Interface mutations in a nanobody designed against a glutaredoxin

The nanobody covers a surface of an Actinomycetota glutaredoxin built largely from loops, where exposed phenylalanines and prolines lie among histidines and basic side chains. All structures and binding effects described here come from computation and may be mistaken.

Target sequence: MLDPDRYDQQAIEIVFVTSPRCHFCRDASELLEDLGDPYALNVREVALESVEGVAIASRFRVPFPPVLLIDGNYFGHGRISRRKLTKALDAIVGAEVAK

Starting nanobody: QVQLVESGGGSVQAGGSLRLSCAASGRTFSIYDMAWFRQAPGKERENVAVINVRDGSAYYAESVKGRFTISRDNAKNTVYLQMNSLKPEDTAVYYCAADVYYDDGDDDDDNLAYWGQGTQVTVSS

In silico complex, binder last:
Amino acid sequence: MLDPDRYDQQAIEIVFVTSPRCHFCRDASELLEDLGDPYALNVREVALESVEGVAIASRFRVPFPPVLLIDGNYFGHGRISRRKLTKALDAIVGAEVAK
Amino acid sequence: QVQLVESGGGSVQAGGSLRLSCAASGRTFSIYDMAWFRQAPGKERENVAVINVRDGSAYYAESVKGRFTISRDNAKNTVYLQMNSLKPEDTAVYYCAADVYYDDGDDDDDNLAYWGQGTQVTVSS
């Protein structure tokens, strides 16, 4: 039961709000790609200028891309820390295992 | 900590102009972007304009393109919103926001969004 398999884990839903003028979006995109190996991530990219992107920025009051949501919850924006994101993902995986 | 001080709101006739200012203080931080939002009665708060304070590039909501101009004075950590050709539908509380990074060396720190208290703009027909 403690031997995680990507098929046995539910994918973690990532919403990744970006724009063309975004200073940090390339770094965040590379980070998400890297983390796709150790974690089962379902990453959906949303343009900030789209109807959905505007709604996300308004709801969380953060219009500064990239904006990252994990399972529908605001995680962070701008410069995304690998260490902090990994810790959040580990907490999600740990909670799933403990059930 | 960052404090945002807005000014320049008021009442104006349709077709008129106003200039809003937002000054950031606190001086232990770096700002990447500043933005203006507005909220009309009964509506959700919406983005109006964003400026990258490092390179001056700007983004505008479609409803204000060609009428509003966001600009910066980096020496004063201040941004402006020049609002021309005002319409009654521009009536709202206008809020300034700043995307701030603290340079304290802690890699757990996120960028933080700070908000001003808002300034009322009223456009009468």
């Amino acid at each position: 039961m403690l031997d995680p398999d990507r098929y046995d884990q539910q994918a973690i839903e990532i919403v990744f709000v970006t724009s063309p003028r975004c200073h940090f979006c390339r770094d965040a995109s590379e980070l998400l790609e890297d983390l796709g190996d150790p974690y089962a991530l379902n990453v959906r990219e949303v343009a900030l200028e789209s109807v959905e992107g505007v709604a996300i920025a308004s709801r969380f009051r953060v219009p500064f891309p990239p904006v990252l949501l994990i399972d529908g919850n605001y995680f962070g924006h701008g410069r995304i820390s690998r260490r902090k994101l990994t810790k959040a993902l580990d907490a999600i995986v740990g909670a799933e295992v403990a059930k | 900590q960052v404090q945002l001080v807005e000014s320049g709101g008021g009442s104006v006739q349709a077709g008129g102009s106003l200039r809003l200012s937002c000054a950031a203080s606190g001086r232990t931080f770096s700002i990447y972007d500043m933005a203006w939002f507005r909220q009309a009665p009964g509506k959700e708060r919406e983005n109006v304009a964003v400026i990258n304070v490092r390179d001056g590039s700007a983004y505008y909501a479609e409803s204000v393109k060609g009428r509003f101009t966001i600009s910066r004075d980096n020496a004063k950590n201040t941004v402006y919103l020049q609002m021309n050709s005002l319409k009654p539908e521009d009536t709202a509380v206008y809020y300034c926001a700043a995307d701030v990074y603290y340079d304290d060396g802690d890699d757990d720190d996120d960028n933080l969004a700070y908000w001003g208290q808002g300034t009322q703009v009223t456009v009468s027909s």

Residues are numbered sequentially along each chain, without an antibody numbering scheme. Initially, binder Asp33, Ala35, Ala97, Asp99 and Ala113 surround target Phe64, while CDR2 meets target Arg21 and His23, and CDR3 aspartates pair with target Arg83 and Lys84. Each variant is made from the running best and compared with it. Mutations always refer to the binder.

The CDR1 mutation p.Asp33Tyr comes out ahead in the prediction and becomes the running best. Asp33 touches target Phe64, whereas the tyrosine also reaches Pro65. The pose shifts, and binder Tyr32 takes over from Asn52 in hydrogen bonding to target His23. An aromatic ring plausibly suits this nonpolar patch better than a carboxylate.

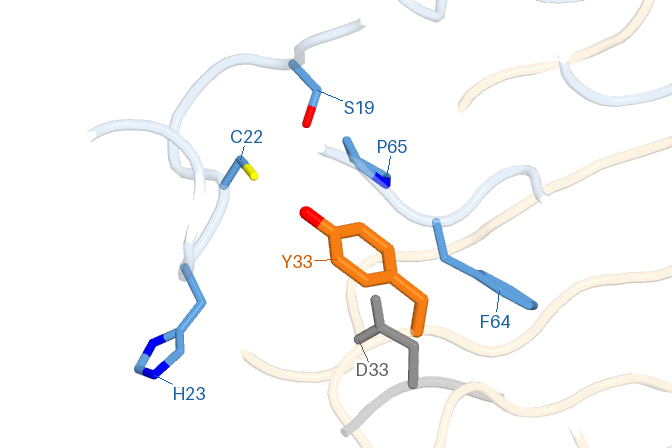
p.Asp33Tyr near target Phe64 and Pro65, with the old side chain gray, the new one orange and target residues blue. Dashes in these pictures mark polar contacts in a single prediction; the text goes by what most predictions agree on, which may be fewer bonds.

The CDR3 pair p.Asp99Val + p.Asp110Glu is predicted to be very harmful. Binder Asp99 lies against target Phe64 and hydrogen bonds to His77, and binder Asp110 pairs with target Lys84. Valine cannot make that side-chain hydrogen bond, but the variant cannot be placed reliably on the target, so the cause is uncertain.

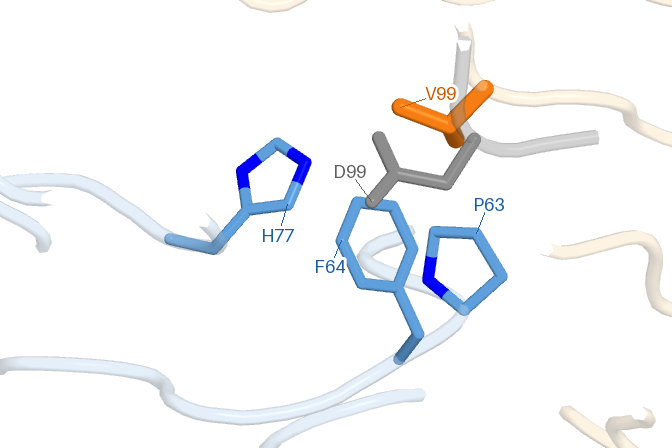
p.Asp99Val with target Pro63, Phe64 and His77.

With p.Asp55Tyr + p.Ser57Asp + p.Leu112Ile, the design scores above the running best and replaces it. In CDR2, Tyr55 keeps contact with target Arg21 but gives up the salt bridge, which Asp57 now supplies where serine only grazed the arginine. Position 112 has no persistent contact with either side chain. Offering the arginine both a ring and a counter-charge may explain the gain, although no mutation is isolated.

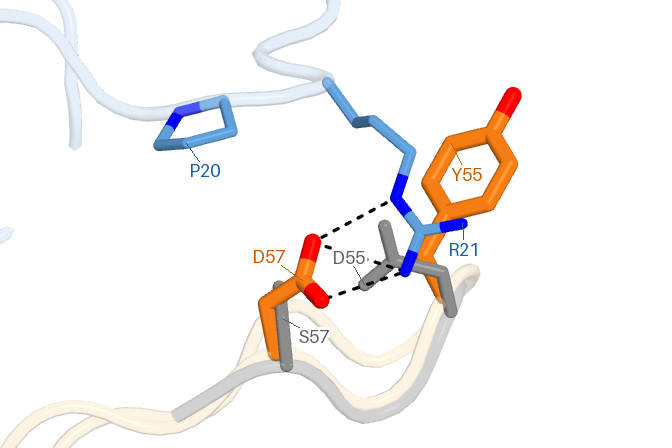
p.Asp55Tyr and p.Ser57Asp with target Pro20 and Arg21.

The combination p.Arg54Ala + p.Tyr55Gly + p.Ala97Ser is a poorer predicted binder. Glycine loses the contact of Tyr55 with target Arg21, alanine loses the faint contact of Arg54 with target His23, and position 97 stays marginal at target Phe64. Removing the ring is a plausible cause, since it is the most substantial contact lost.

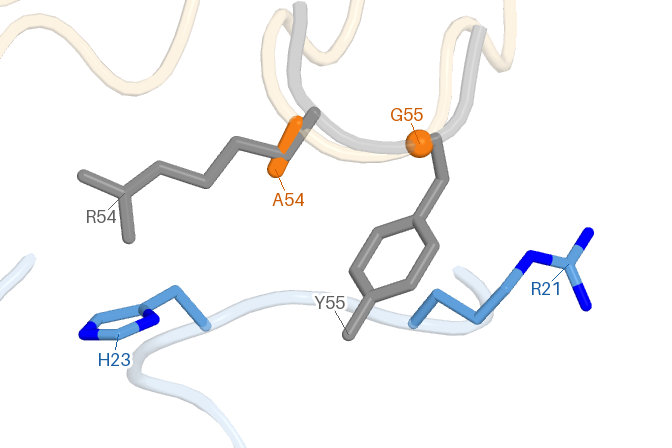
p.Tyr55Gly and p.Arg54Ala with target Arg21 and His23.

Predicted affinity drops with p.Tyr55Asp + p.Asp107Glu. Asp55 exchanges ring contact for a salt bridge to target Arg21, and binder Asn52 loses its hydrogen bond to that residue's backbone. In CDR3, the longer Glu107 pairs with target Arg83, abandoning a salt bridge to Arg79 and a backbone hydrogen bond with Ser81. The new ion pairs apparently do not repay these losses.

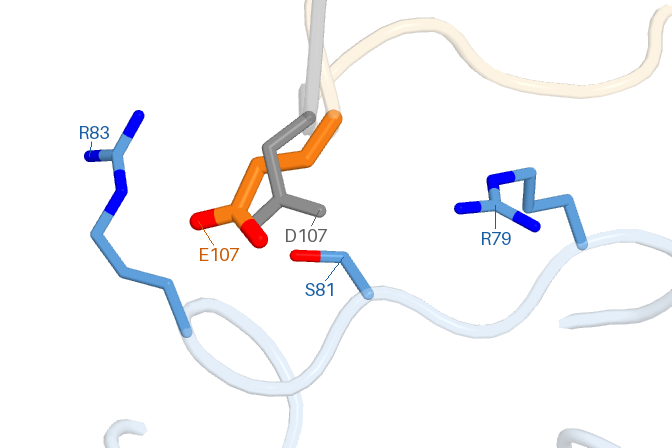
p.Asp107Glu with target Arg79, Ser81 and Arg83.

The variant p.Tyr33Arg + p.Asn52Gln + p.Asp108Asn falls far behind in the prediction. Arg33 keeps contact with target Phe64 and bonds to the Pro65 backbone, but lacks the hydrogen bond that Tyr33 makes to target Ser19 in the running best. Gln52 bonds to target His23 instead of the Arg21 backbone, and neutral Asn108 loses the salt bridge to target Arg83 and most contact with Lys84. The pose also shifts, so the cost cannot be apportioned.

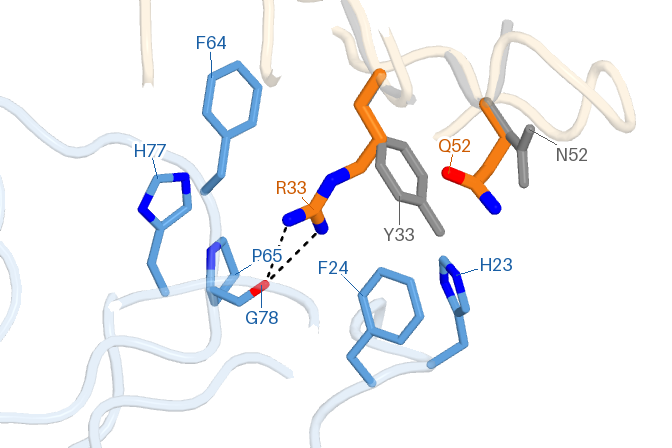
p.Tyr33Arg and p.Asn52Gln near target His23, Phe64 and Pro65, with the old binder superposed on the new pose.

On its own, p.Tyr55Asn is expected to reduce affinity. Asparagine still touches target Arg21 and adds a hydrogen bond to its backbone, but binder Asn52 loses its own bond there, and binder Tyr33 loses the one to target Ser19. The tyrosine may offer a broader surface while supporting the neighboring contacts.

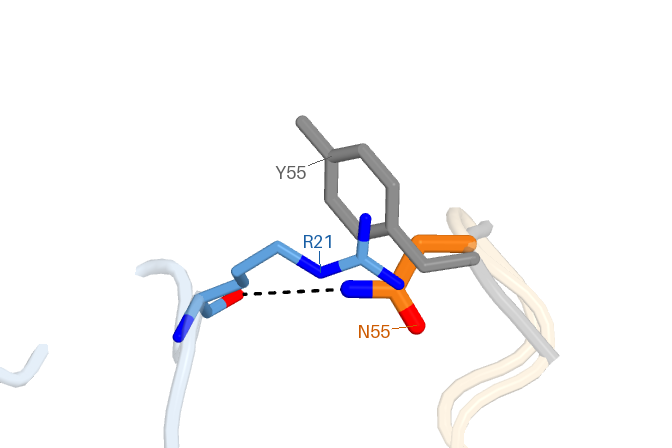
p.Tyr55Asn with target Arg21.

The pair p.Tyr55Asp + p.Asn111Gly scores below the running best. Asp55 again trades ring contact for a salt bridge to target Arg21. Binder Asn111 rests against target His77 and Gly78 and bonds to the Arg79 backbone, whereas glycine only brushes His77. Binder Asp110 also loses its pairing with target Lys84. Either mutation could be responsible.

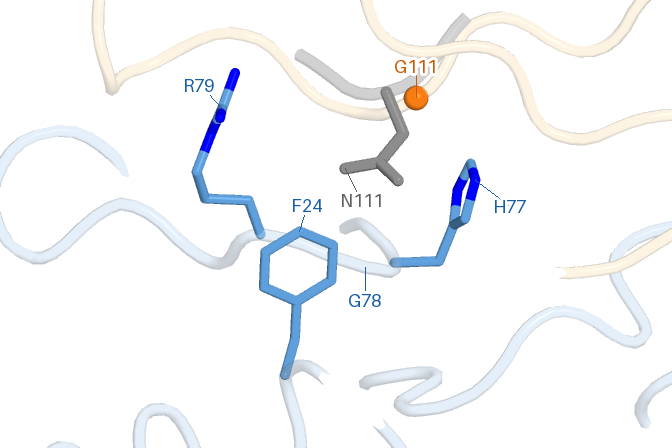
p.Asn111Gly with target His77, Gly78 and Arg79.

A much poorer predicted binder results from p.Asp57Asn + p.Asp108Thr. Asn57 loses the salt bridge to target Arg21, and Thr108 loses the one to target Arg83 and retains little contact with Lys84. Binder Asp107 and Asp110 also lose their pairings with target Arg79 and Lys84. Removing negative charge opposite so basic a surface is a likely explanation.

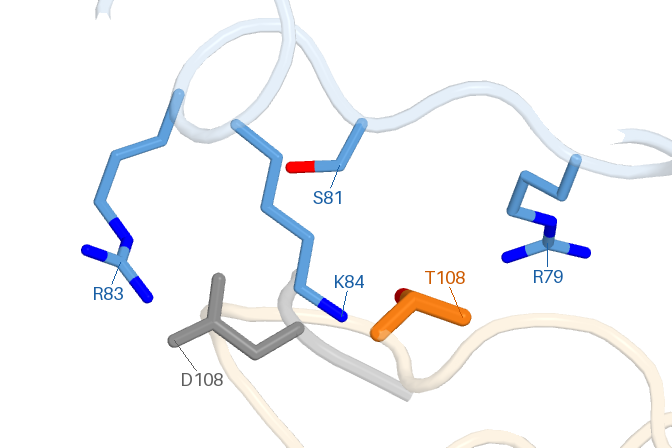
p.Asp108Thr with target Ser81, Arg83 and Lys84.

The pair p.Asn111Gly + p.Ala113Val is expected to enhance affinity and becomes the running best. Gly111 again gives up most of the asparagine's contacts, but Val113 reaches target Phe64, which alanine no longer touches consistently. Binder Asp109 gains a backbone hydrogen bond with target Arg79, and binder Tyr32 regains its bond to target His23. Added nonpolar bulk and a more flexible loop could both contribute.

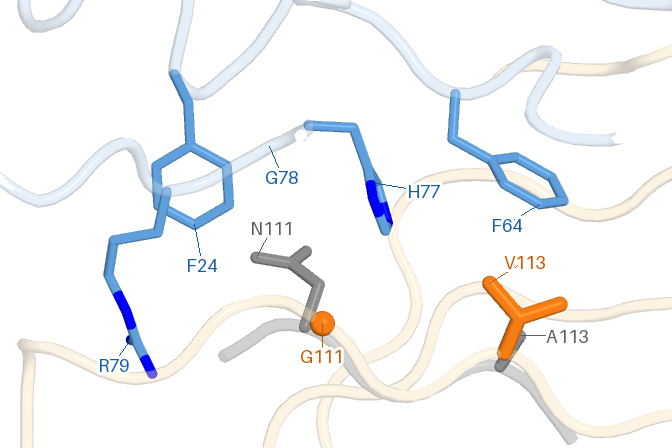
p.Asn111Gly and p.Ala113Val with target Phe64, His77 and Arg79.

The variant p.Tyr32His + p.Asp57Trp + p.Asp109Trp scores far below the new running best. His32 keeps contact with target Phe24 but loses His23. Trp57 lies against target Arg21 without the salt bridge and coincides with the loss of binder Tyr55's contact there, while Trp109 loses the backbone bond with target Arg79. Aromatic bulk seems a poor substitute for these polar interactions.

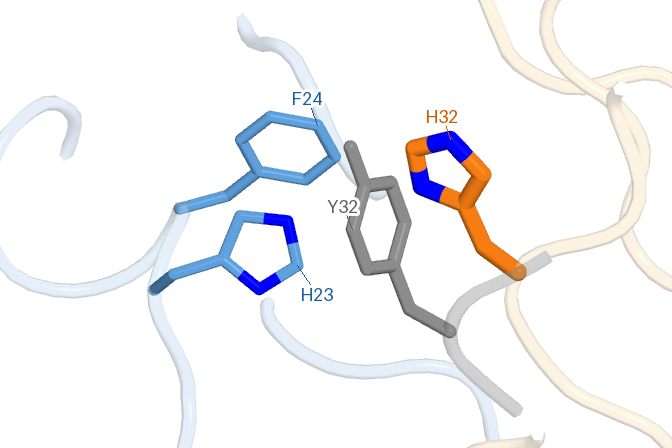
p.Tyr32His with target His23 and Phe24.

Tested alone, p.Tyr55Asp is predicted to be harmful. A salt bridge to target Arg21 replaces the ring contact, while binder Asn52 and Tyr32 lose their hydrogen bonds to the target's Arg21 backbone and His23. With binder Asp57 already supplying a counter-charge, a ring at position 55 appears more useful than another acid.

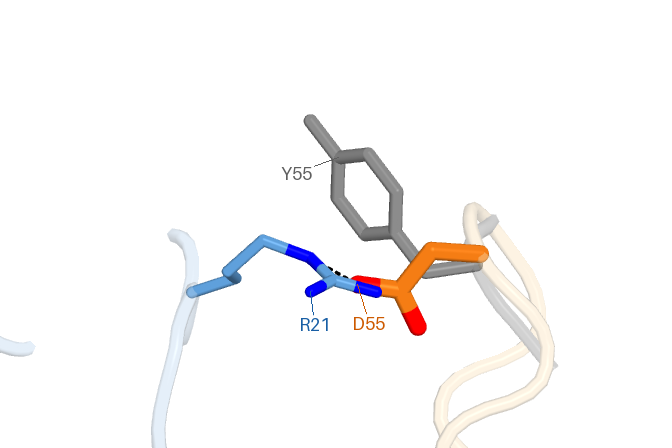
p.Tyr55Asp with target Arg21.

The single mutation p.Tyr33Asn comes out behind in the prediction. Asparagine still touches target Phe64 but loses both Pro65 and the hydrogen bond to Ser19. Like the original aspartate, it is probably too short to span this site.

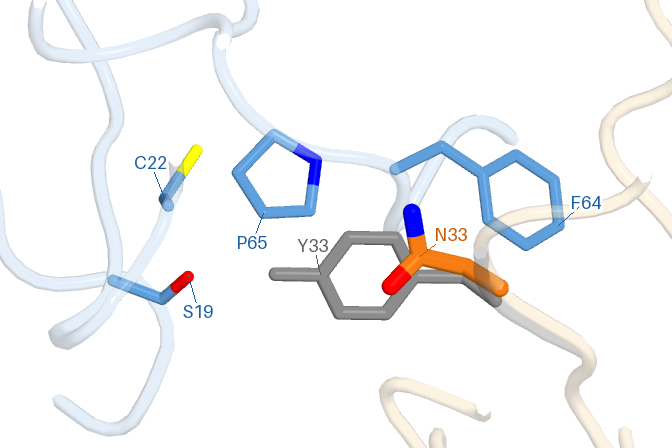
p.Tyr33Asn with target Ser19, Phe64 and Pro65.

Together, p.Phe29Asp + p.Tyr55Asp + p.Tyr101Gly are expected to reduce affinity sharply. Position 29 has no lasting target contact before or after, and Asp55 only skims target Arg21. In CDR3, glycine removes the ring that lies against target Phe24 and Arg79. This may add to the cost at position 55, although an effect of Asp29 on CDR1 shape cannot be excluded.

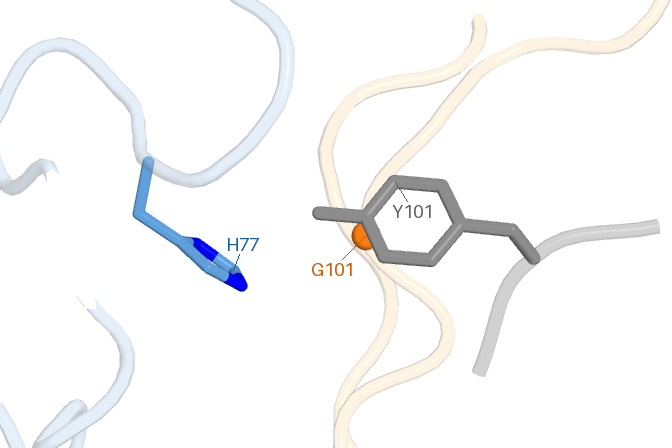
p.Tyr101Gly with target His77, with the old binder superposed on the new pose.

The prediction places p.Tyr33Met + p.Tyr101Leu + p.Asp107Lys far behind. Met33 preserves contact with target Phe64 and Pro65 but loses the bond to Ser19. Leu101 keeps target Phe24 and loses Arg79. Lys107 gives up the backbone bond with target Arg79 and brings positive charge to a basic region. Repulsion and the loss of the tyrosines may both matter.

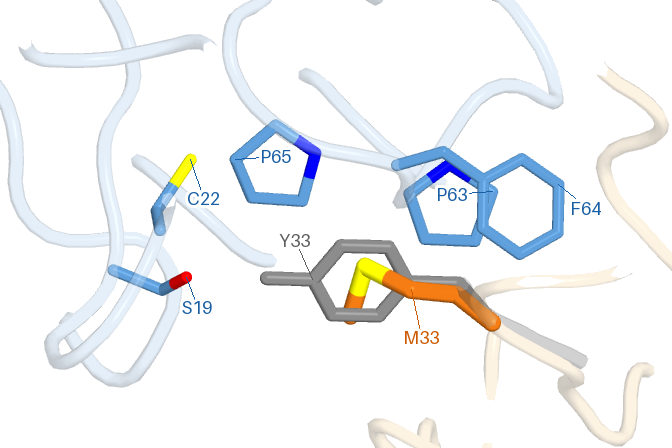
p.Tyr33Met with target Ser19, Phe64 and Pro65.

By itself, p.Asn52Trp gives a far poorer predicted binder. The hydrogen bond to the target's Arg21 backbone disappears, and tryptophan makes only glancing contact with target Ser19, Arg21 and Cys22. Binder Tyr32, Tyr33 and Asp109 also lose hydrogen bonds, suggesting that the large ring disturbs the fit beyond its own site.

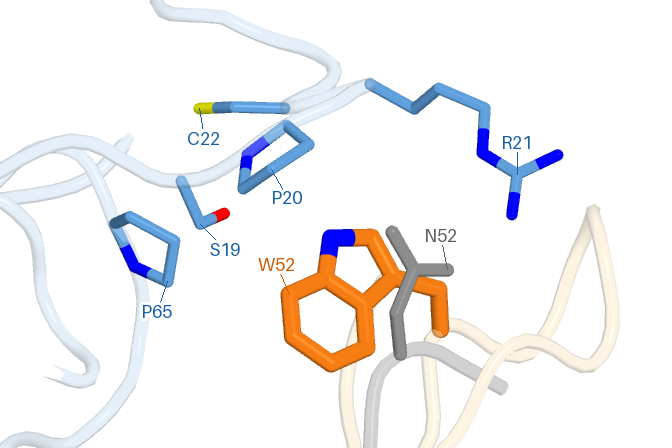
p.Asn52Trp with target Ser19, Arg21 and Cys22.

The pair p.Tyr55Asp + p.Asp99His is predicted to be strongly harmful. Asp55 touches and pairs with target Arg21, while binder Asn52 again loses its bond. His99 retains contact with target Phe64 and the hydrogen bond to His77. The drop exceeds that of p.Tyr55Asp alone, which implicates His99, perhaps through size or lost charge, though its own contacts do not explain it.

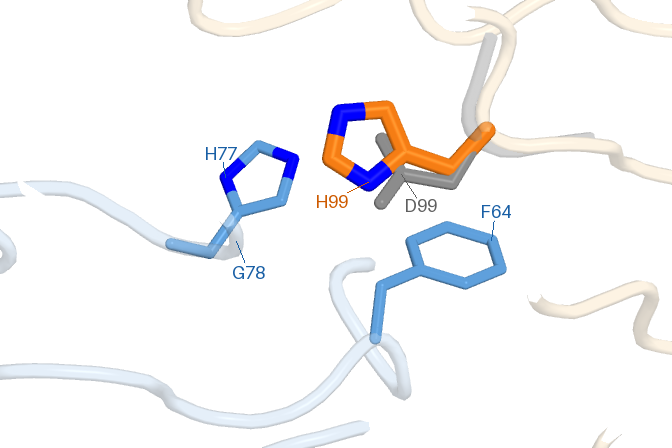
p.Asp99His with target Phe64 and His77.

The variant p.Tyr32Arg + p.Tyr55Lys scores below the running best. Arg32 stays against target Phe24 but exchanges His23 for a hydrogen bond to the Pro65 backbone. Lys55 touches target Arg21 and forms a backbone hydrogen bond with it, while binder Asn52 loses its own. Added positive charge may outweigh these gains and a new salt bridge from binder Asp103 to target Arg79.

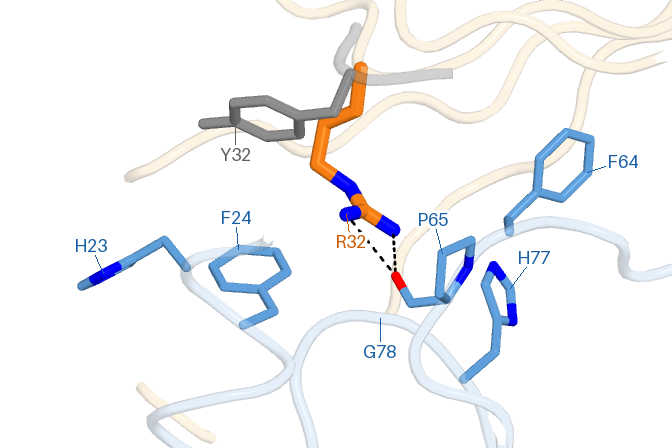
p.Tyr32Arg with target His23, Phe24 and Pro65.

The best design overall carries p.Asp33Tyr + p.Asp55Tyr + p.Ser57Asp + p.Asn111Gly + p.Leu112Ile + p.Ala113Val. It is a far better predicted binder than the starting nanobody, and its interface is modelled with confidence.

Final nanobody: QVQLVESGGGSVQAGGSLRLSCAASGRTFSIYYMAWFRQAPGKERENVAVINVRYGDAYYAESVKGRFTISRDNAKNTVYLQMNSLKPEDTAVYYCAADVYYDDGDDDDDGIVYWGQGTQVTVSS

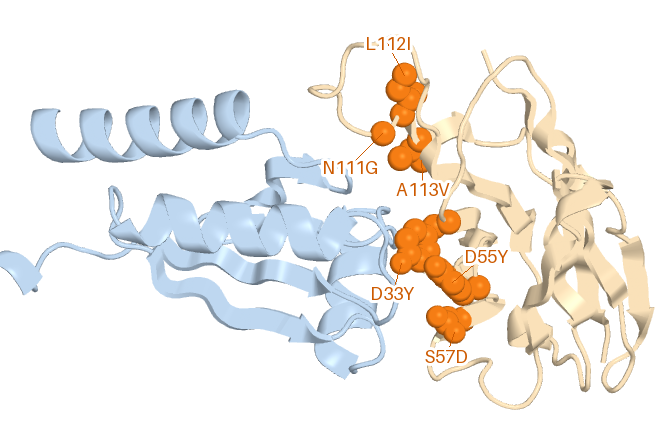
The final complex, with the target pale blue, the binder pale orange and side chains that differ from the start as orange spheres.

The predictions favor a binder that encloses target Pro63, Phe64 and Pro65 with aromatic and aliphatic side chains, here Tyr33, Ala35, Phe37, Val50 and Val113. At target Arg21, they favor a ring at binder position 55, an acid at 57 and a compact asparagine at 52 that bonds to the backbone. Single mutations directly support Tyr33, Asn52 and Tyr55. Evidence from combined mutations also favors keeping binder Tyr32 at target His23 and Phe24, Tyr101 between target Phe24 and Arg79, Asp99 at target His77, and aspartates at 107 to 109 along target Arg79 to Lys84. The changes to avoid, on these predictions, are short polar replacements for the tyrosines at 33 and 55, bulk at 52, and the removal of acids or addition of positive charge opposite the target's basic side chains.